# Reshaping a nanobody against a mycobacterial heme-binding protein

An aspartate on one of the target's helices stood out in this site, because the starting nanobody met it with an arginine, a lysine and a phenylalanine at once. The target was a heme-binding protein from an unclassified Mycobacterium. All structures and outcomes here came from computed predictions, and no affinity was measured.

Target sequence: MMAGAVVLGGGAAAAQPPAPPPPAPPNCSPADWAGVRAGVAAAVSAYLYTHPPVNDFFATLKGQSREEMRPQVQQYMDANPQVRSELEAIRKPATDFLDRCR

Starting nanobody: QVQLVESGGGLVQTGGSLRLSCAASGRTDSIFSMGWFRQAPGKEREFVSSILLRGDIPFYANSVKGRFTISRDNAKNTVYLQMNSLKAEDTAVYYCAARVDKYGSLFRGDLYKYWGQGTQVTVSS

Computed backbone of the complex, before any changes:
Amino acid sequence: MMAGAVVLGGGAAAAQPPAPPPPAPPNCSPADWAGVRAGVAAAVSAYLYTHPPVNDFFATLKGQSREEMRPQVQQYMDANPQVRSELEAIRKPATDFLDRCR
Amino acid sequence: QVQLVESGGGLVQTGGSLRLSCAASGRTDSIFSMGWFRQAPGKEREFVSSILLRGDIPFYANSVKGRFTISRDNAKNTVYLQMNSLKAEDTAVYYCAARVDKYGSLFRGDLYKYWGQGTQVTVSS
Repeated sequence: MMAGAVVLGGGAAAAQPPAPPPPAPPNCSPADWAGVRAGVAAAVSAYLYTHPPVNDFFATLKGQSREEMRPQVQQYMDANPQVRSELEAIRKPATDFLDRCR
Repeated sequence: QVQLVESGGGLVQTGGSLRLSCAASGRTDSIFSMGWFRQAPGKEREFVSSILLRGDIPFYANSVKGRFTISRDNAKNTVYLQMNSLKAEDTAVYYCAARVDKYGSLFRGDLYKYWGQGTQVTVSS
């Protein structure tokens, strides 16, 4: 077997090789958070398409501040505990991320 | 083009009960939610209760929660407000309202397009 390697480097004042990359960050980077948010958003969208009454309720929240929407959301979820449970499960990856990455 | 007609108001003693009805006619298939508002003399109109017609999901003002129940008979295009444990503070003209647009707070009267003429509820001690 012929083993030959030809390195055609510029003879210019070459910089030091870059330092090795740091250890892989914990799975808490901004990129990881963006990925978690995207997955949750897609799952919420799929849920709302298959549950039109829930989607109709969420439409009523448009344009409201968190304070304004709180009594409506509380009453809706209290009257619909299965919806509360299912949406909590769908959002769990985001809440787990926030708990892990504080 | 939706018409709303309230009925069932009257005079009742404190602790008593009344049931209001609101019959909707016209293009009722366009209605997203129906609700009840009330106005006492010298006060602004206030939200009482509303119902999302898909799923029959009820909402209440804090002042009436636990005492009032909103419900619907879809076959008759009629919404009811069962008022129990009535207090002097519940004395008002009660208005039925309907909205077509689904966006925005169910508690805001200015988002309701159609209104009935009102029915008087008087609670005496």

Residues are numbered sequentially along each chain, not by an antibody scheme. Target residues are always marked as such, and all others belong to the nanobody, whose binding loops are CDR1, CDR2 and CDR3. Each mutant was built from, and compared with, the best design so far, called the working design.

## 1. L52->K/P58->N/G104->P/L106->F

In CDR2, L52 rested against target F57 and P58 grazed target Q75. In CDR3, G104 skimmed the surface, while L106 lay on target T60 and hydrogen-bonded through its backbone to target Q72.

The modelled interaction became far weaker, with no reliable pose. A charge beside an aromatic ring or a rigid proline in CDR3 could have been responsible.

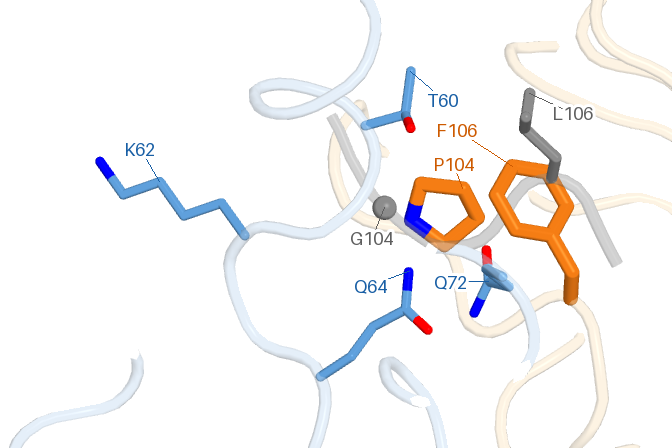
G104->P/L106->F near target T60, K62, Q64 and Q72, with old side chains gray, new ones orange and target residues blue. Here and below, any dashes link polar atoms that lie close in one sampled model; the description keeps to bonds found in a majority of the models.

## 2. R54->W/K102->N/Y103->D/S105->H

R54 in CDR2 and K102 in CDR3 each formed a salt bridge with the aspartate, target D56. Y103 leaned on target A59 and K62, and S105 touched target Q64 and shared a backbone hydrogen bond with target T60.

This mutant was predicted to interact far more weakly and could not be placed with confidence. Removing both positive partners of the aspartate was a likely cost.

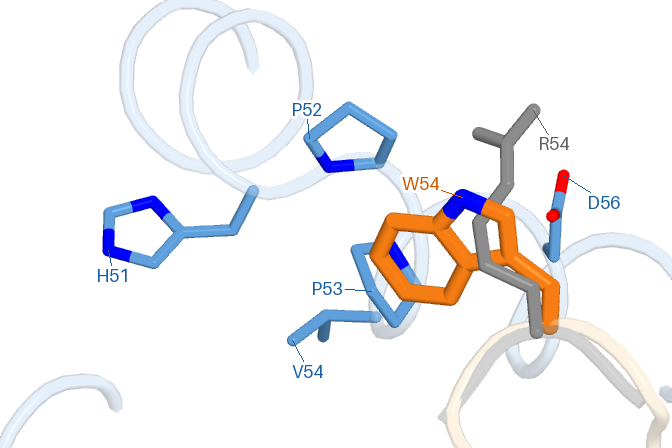
R54->W, overlaid on the earlier pose, near target P52, P53 and D56.

## 3. Y103->V/G104->T

These CDR3 neighbours faced target A59 and K62, the tyrosine closely and the glycine only lightly.

Replacing them weakened the modelled interaction greatly and left no trustworthy contacts to inspect. Valine and threonine both branch next to the backbone, which may have restricted the loop's shape.

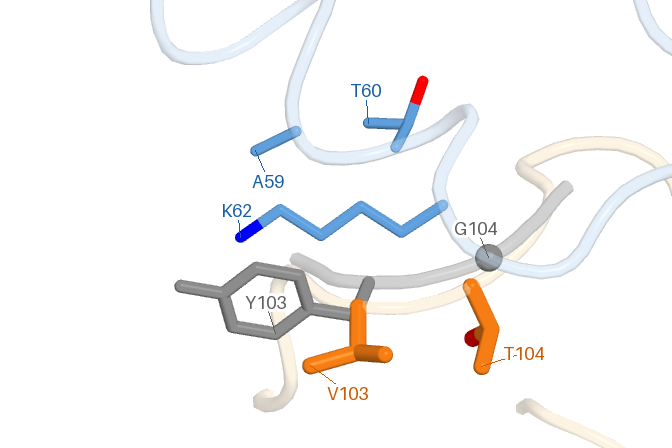
Y103->V/G104->T beside target A59, T60 and K62.

## 4. P58->T/Y103->A

P58 made only glancing contact with target Q75, whereas the Y103 ring lay against target A59 and K62.

The modelled interaction got stronger, and this mutant became the working design. Neither new side chain did more than brush the target. G104, however, gained a backbone-to-backbone hydrogen bond with target K62, while S105 lost its bond to target T60 and its packing against target Q64. The smaller alanine may have let CDR3 settle differently, although its effect could not be separated from that of T58.

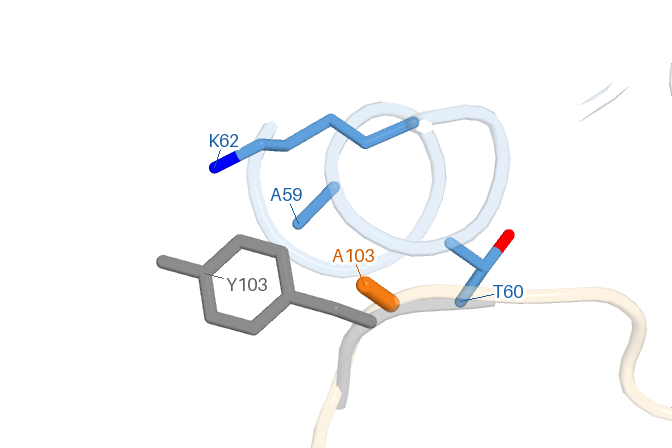
Y103->A beside target A59, T60 and K62.

## 5. F59->Y/S105->G

With T58 and A103 carried forward, F59 in CDR2 sat against target F57, Q75 and Y76. S105 only skirted target T60, Q64 and Q72.

A much weaker modelled interaction followed, without a dependable pose. The added hydroxyl may have suited the aromatic patch poorly, or glycine may have loosened CDR3.

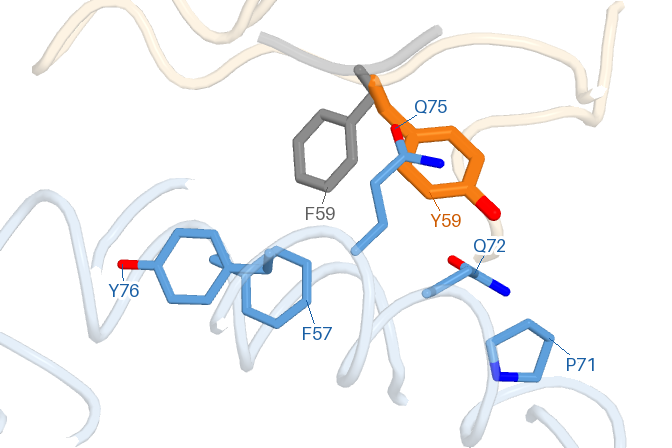
F59->Y among target F57, Q72, Q75 and Y76.

## 6. F32->V/G104->L

F32 in CDR1 covered target D56 and T60, and the G104 backbone hydrogen-bonded to the backbones of target T60 and K62.

The predicted interaction weakened sharply, and the nanobody's placement became uncertain. Valine probably lacked the ring's reach, and leucine may have crowded the close approach of the two backbones.

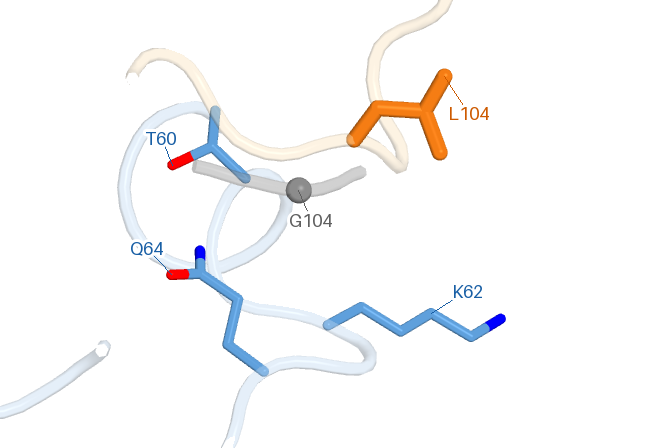
G104->L near target T60, K62 and Q64.

## 7. R54->E/T58->E/G104->Y/S105->M

R54 touched target P52 and paired with target D56, while G104 supplied its two backbone bonds. T58 and S105 had only marginal contacts.

Together these mutations made the modelled interaction far weaker, and no credible complex emerged. Glutamate at 54 would be expected to repel the aspartate, and the added bulk in CDR3 may have compounded that.

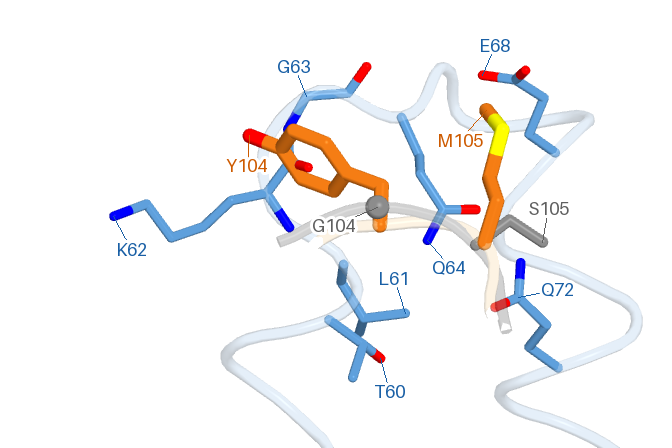
G104->Y/S105->M, overlaid on the earlier pose, near target T60, K62, Q64 and Q72.

## 8. F32->Y/F59->W/K102->S/G104->L

F32 and K102 both met target D56, F59 occupied the patch around target F57 and Y76, and G104 bonded to the target's backbone.

In the model, the interaction was much weaker and the pose unresolved. Keeping rings at 32 and 59 was not enough, perhaps because they were larger, or because a salt bridge and the glycine went at the same time.

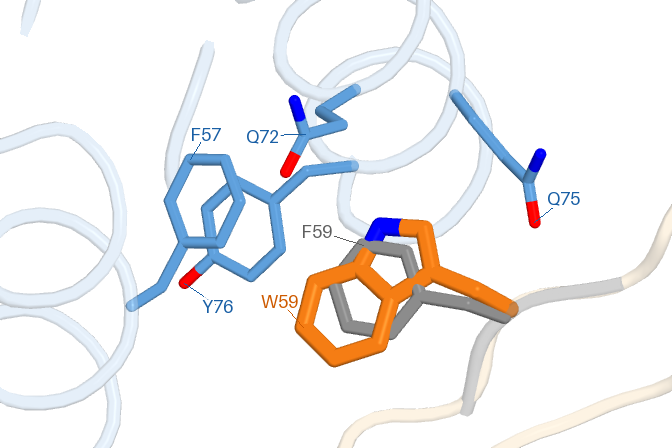
F59->W, overlaid on the earlier pose, among target F57, Q72, Q75 and Y76.

## 9. L52->A/I57->L/F59->L/L106->A

L52 and F59 shared target F57, I57 in CDR2 spanned target P53 and Y76, and L106 rested on target T60.

The mutant had a far weaker predicted interaction and no convincing pose. All four positions remained nonpolar, which suggested that size and shape mattered beyond hydrophobicity alone.

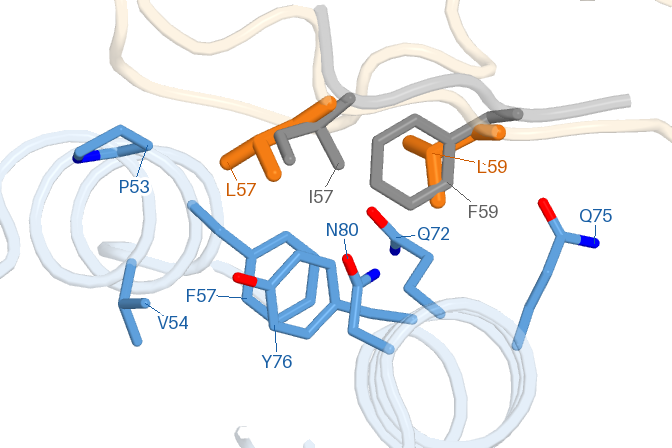
I57->L/F59->L near target P53, F57, Q75 and Y76.

## 10. S33->G/A103->R/D110->S/K113->E

A103 lightly brushed target A59, T60 and K62. S33 in CDR1, like D110 and K113 in CDR3, had no consistent target contact.

The modelled interaction got weaker, though a pose survived. R103 brushed the same three residues, but K102 no longer packed against target A59, and the backbone bonds from G104 to target K62 and from L106 to target Q72 disappeared. An arginine near the target's lysine may have disturbed CDR3, as might the more distant mutations.

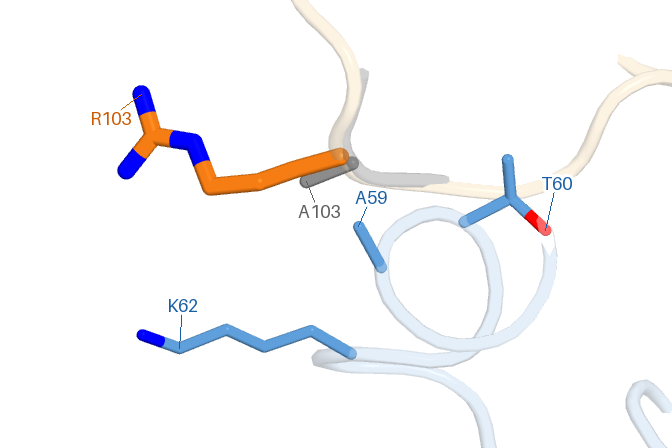
A103->R beside target A59, T60 and K62.

## 11. F59->S/G104->L/S105->G/L106->M

F59 lay on the target's aromatic patch. On either side of the loosely engaged S105, G104 bonded to target T60 and K62, and L106 to target Q72.

Predicted interaction strength fell steeply, leaving no reliable structure. Serine could hardly replace a ring's nonpolar surface, and three consecutive mutations may have reshaped CDR3.

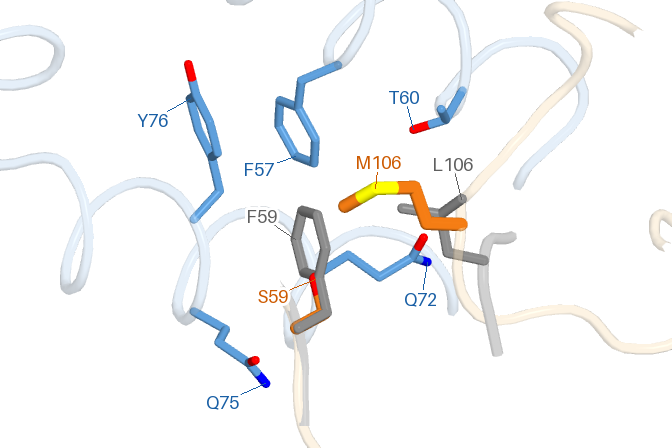
F59->S/L106->M, overlaid on the earlier pose, near target F57, T60, Q72 and Y76.

## 12. R54->Y/S105->H

R54 lay along target P52 and formed a salt bridge with target D56, while S105 scarcely reached target T60, Q64 and Q72.

This pair left the modelled interaction far weaker and its geometry uncertain. Tyrosine can pack against proline but has no positive charge, so loss of the salt bridge was a plausible cause. The histidine could also have contributed.

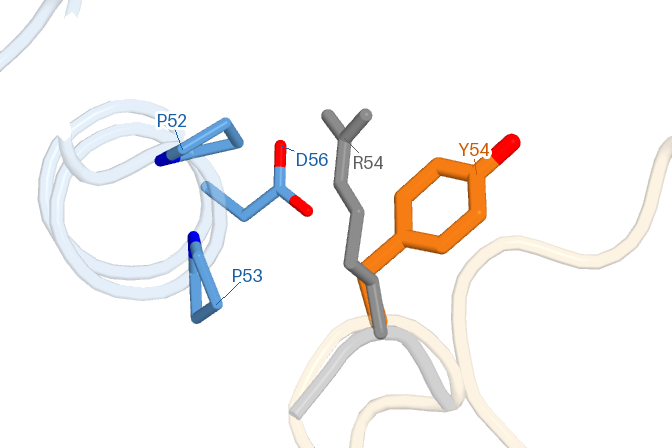
R54->Y, overlaid on the earlier pose, near target P52, P53 and D56.

## 13. L52->T/F59->L/G104->K/F107->N

L52 and F59 contacted target F57, G104 ran beside the target's backbone, and F107 in CDR3 pressed against target Q72.

The computed interaction was much weaker, with no settled pose. Losing two rings probably reduced packing in both loops, while lysine put a long side chain where there had been none.

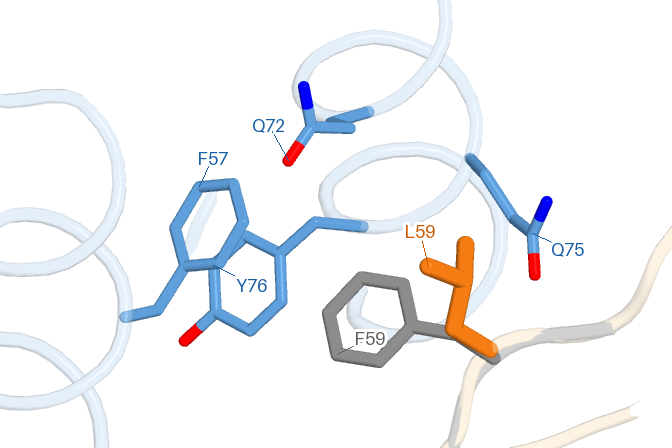
F59->L, overlaid on the earlier pose, among target F57, Q72, Q75 and Y76.

## 14. F32->G/G55->R/F59->Y/S105->A

F32 rested on target D56 and T60, and F59 on target F57, Q75 and Y76. G55 in CDR2 just reached target P53, and S105 made little contact.

The model gave a far weaker interaction and no firm placement. Removing the whole F32 side chain may have left a gap, though the other mutations could not be ruled out.

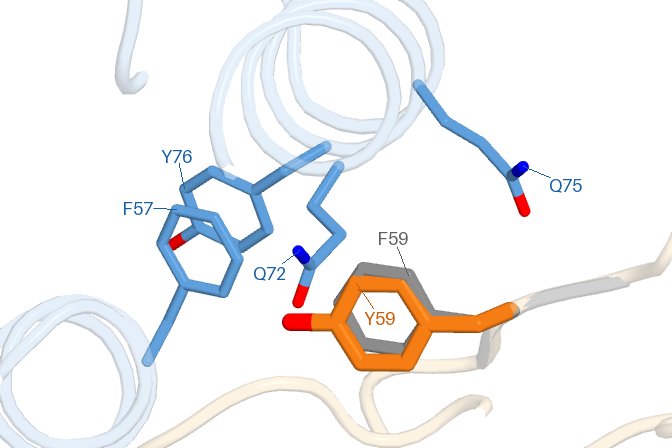
F59->Y, overlaid on the earlier pose, among target F57, Q72, Q75 and Y76.

## 15. S33->G/S105->N/D110->S/L111->N

S105 grazed target T60, Q64 and Q72. S33 in CDR1 and D110 and L111 in CDR3 made no lasting contact with the target.

The modelled interaction strengthened, and all four mutations entered the working design. N105 packed against target Q64 and hydrogen-bonded to it. L106 gained packing against target Q72 and R108 formed a salt bridge with target E68, although G104 lost its bond to target K62.

Asparagine's amide probably reached the glutamine more easily than serine's short hydroxyl, and removing the charge of D110 may have freed R108. No single mutation could take the credit, however, and S33->G/D110->S had also appeared in the weaker mutant 10.

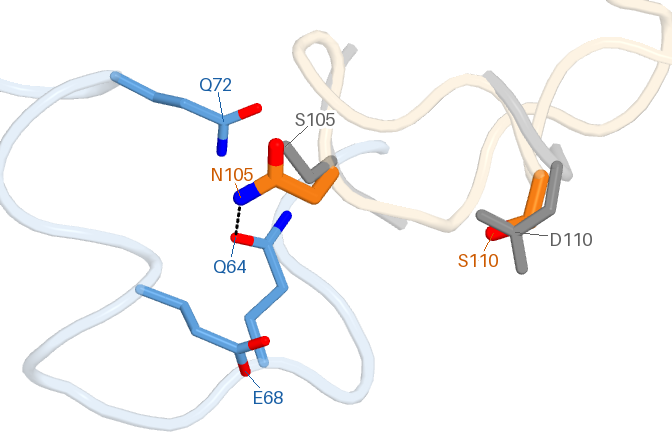
S105->N/D110->S with target Q64, E68 and Q72.

## 16. F32->H/R54->S/I57->V/F59->L

In the updated working design, F32 and R54 still met target D56, and I57 and F59 both lay against target Y76.

Changing all four made the predicted interaction far weaker, with no reliable pose. The likely costs were the missing arginine charge and smaller nonpolar side chains across CDR2.

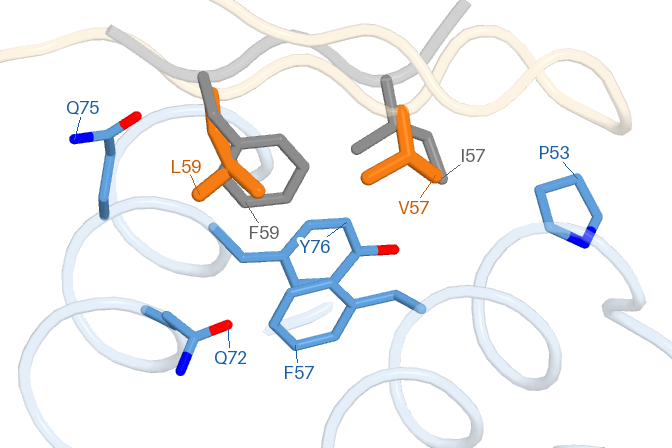
I57->V/F59->L near target P53, F57, Q75 and Y76.

## 17. F32->V/F59->Y/L106->V/R108->D

F32 and L106 both touched target T60, F59 sat on the aromatic patch, and R108 in CDR3 paired with target E68.

The modelled interaction weakened greatly, and the new contacts could not be established. Aspartate at 108 may have turned attraction into repulsion, while the two valines offered less surface for packing.

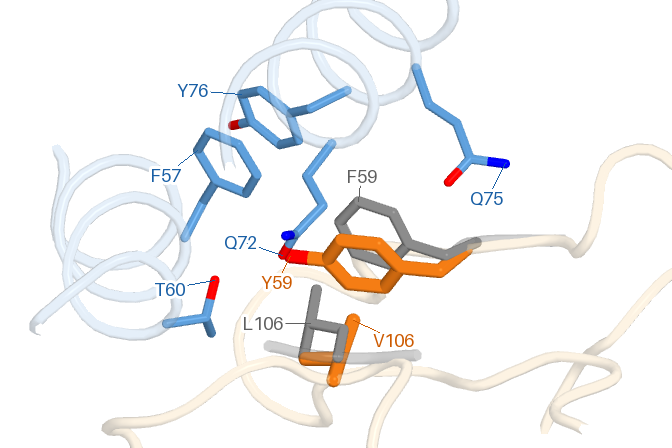
F59->Y/L106->V near target F57, T60, Q72 and Y76.

## 18. N105->Y/L106->R/F107->L/R108->K

Along this stretch of CDR3, N105 bonded to target Q64, L106 contacted target T60 and Q72, F107 covered target P71 and Q72, and R108 paired with target E68.

The result was a much weaker computed interaction without a credible pose. Lysine kept the positive charge at 108, but that apparently could not offset the changes in shape and polarity beside it.

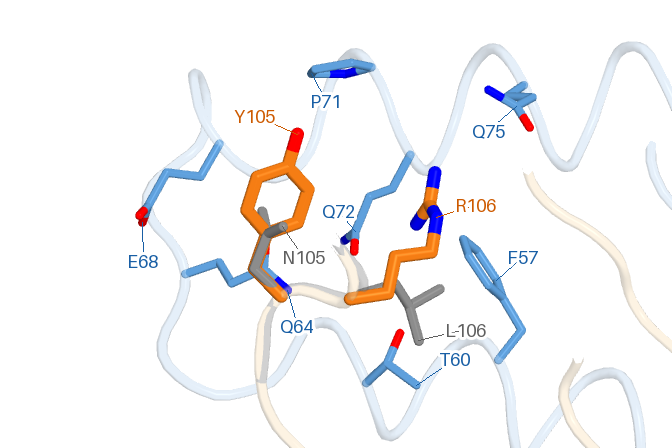
N105->Y/L106->R, overlaid on the earlier pose, near target T60, Q64, E68 and Q72.

## 19. F32->V/G104->L/N105->I/F107->L

F32 lay against target D56 and T60, and F107 against target P71 and Q72. G104 hydrogen-bonded to target T60, and N105 to target Q64.

The modelled interaction became far weaker, and no placement could be trusted. Isoleucine cannot form a side-chain hydrogen bond, and the loss of two rings and the glycine probably added to the cost.

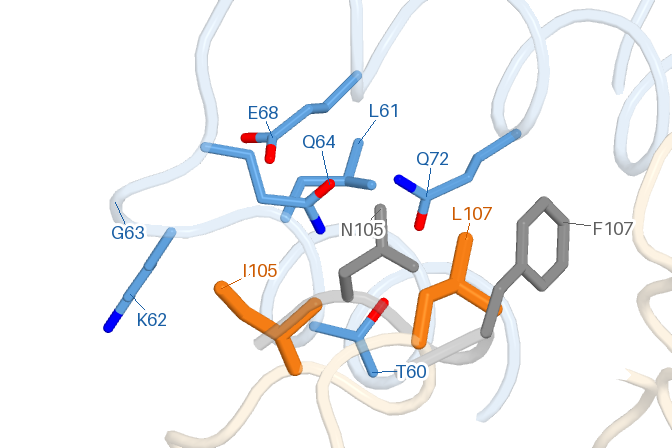
N105->I/F107->L near target T60, Q64, E68 and Q72.

## The final design and what this target wants

The best design was mutant 15, which carried S33->G/P58->T/Y103->A/S105->N/D110->S/L111->N relative to the start. Its modelled interaction was far stronger than that of the starting nanobody, and its interface was predicted with moderate confidence.

Final nanobody: QVQLVESGGGLVQTGGSLRLSCAASGRTDSIFGMGWFRQAPGKEREFVSSILLRGDITFYANSVKGRFTISRDNAKNTVYLQMNSLKAEDTAVYYCAARVDKAGNLFRGSNYKYWGQGTQVTVSS

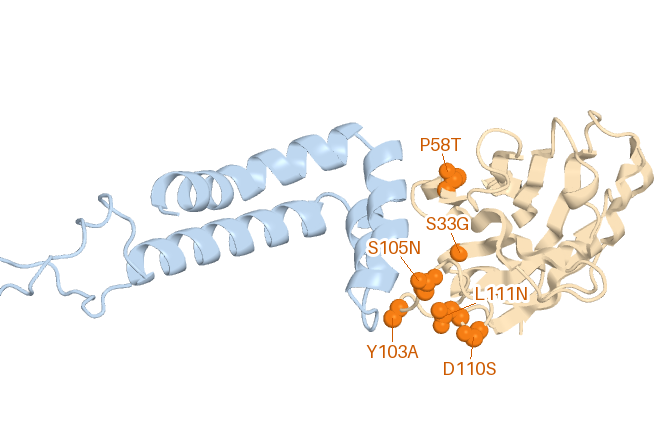
The whole final complex, with the target pale blue, the nanobody pale orange and side chains that differ from the start as orange spheres.

The predictions favored positive side chains facing the target's acids, with R54 and K102 at target D56 and R108 at target E68. They also favored nonpolar side chains of particular shapes: F32 over target D56 and T60, I57 against target P53 and Y76, F59 on target F57, Q75 and Y76, and L106 and F107 around target Q72. The backbone of framework residue Y60 added a hydrogen bond to target Q75.

Where CDR3 met the target's helix end and adjoining loop, the favored pattern was a small alanine at 103, a glycine at 104 bonding to the backbone of target T60, and an amide at 105 for target Q64.

Because every mutant combined several mutations, preferences at single positions remained inferences. With that caution, the predictions argued against removing or reversing the salt-bridging charges, giving position 104 a side chain, or replacing F32, F59, L106 or F107, even with similar residues. They favored keeping that core and adjusting the positions around it.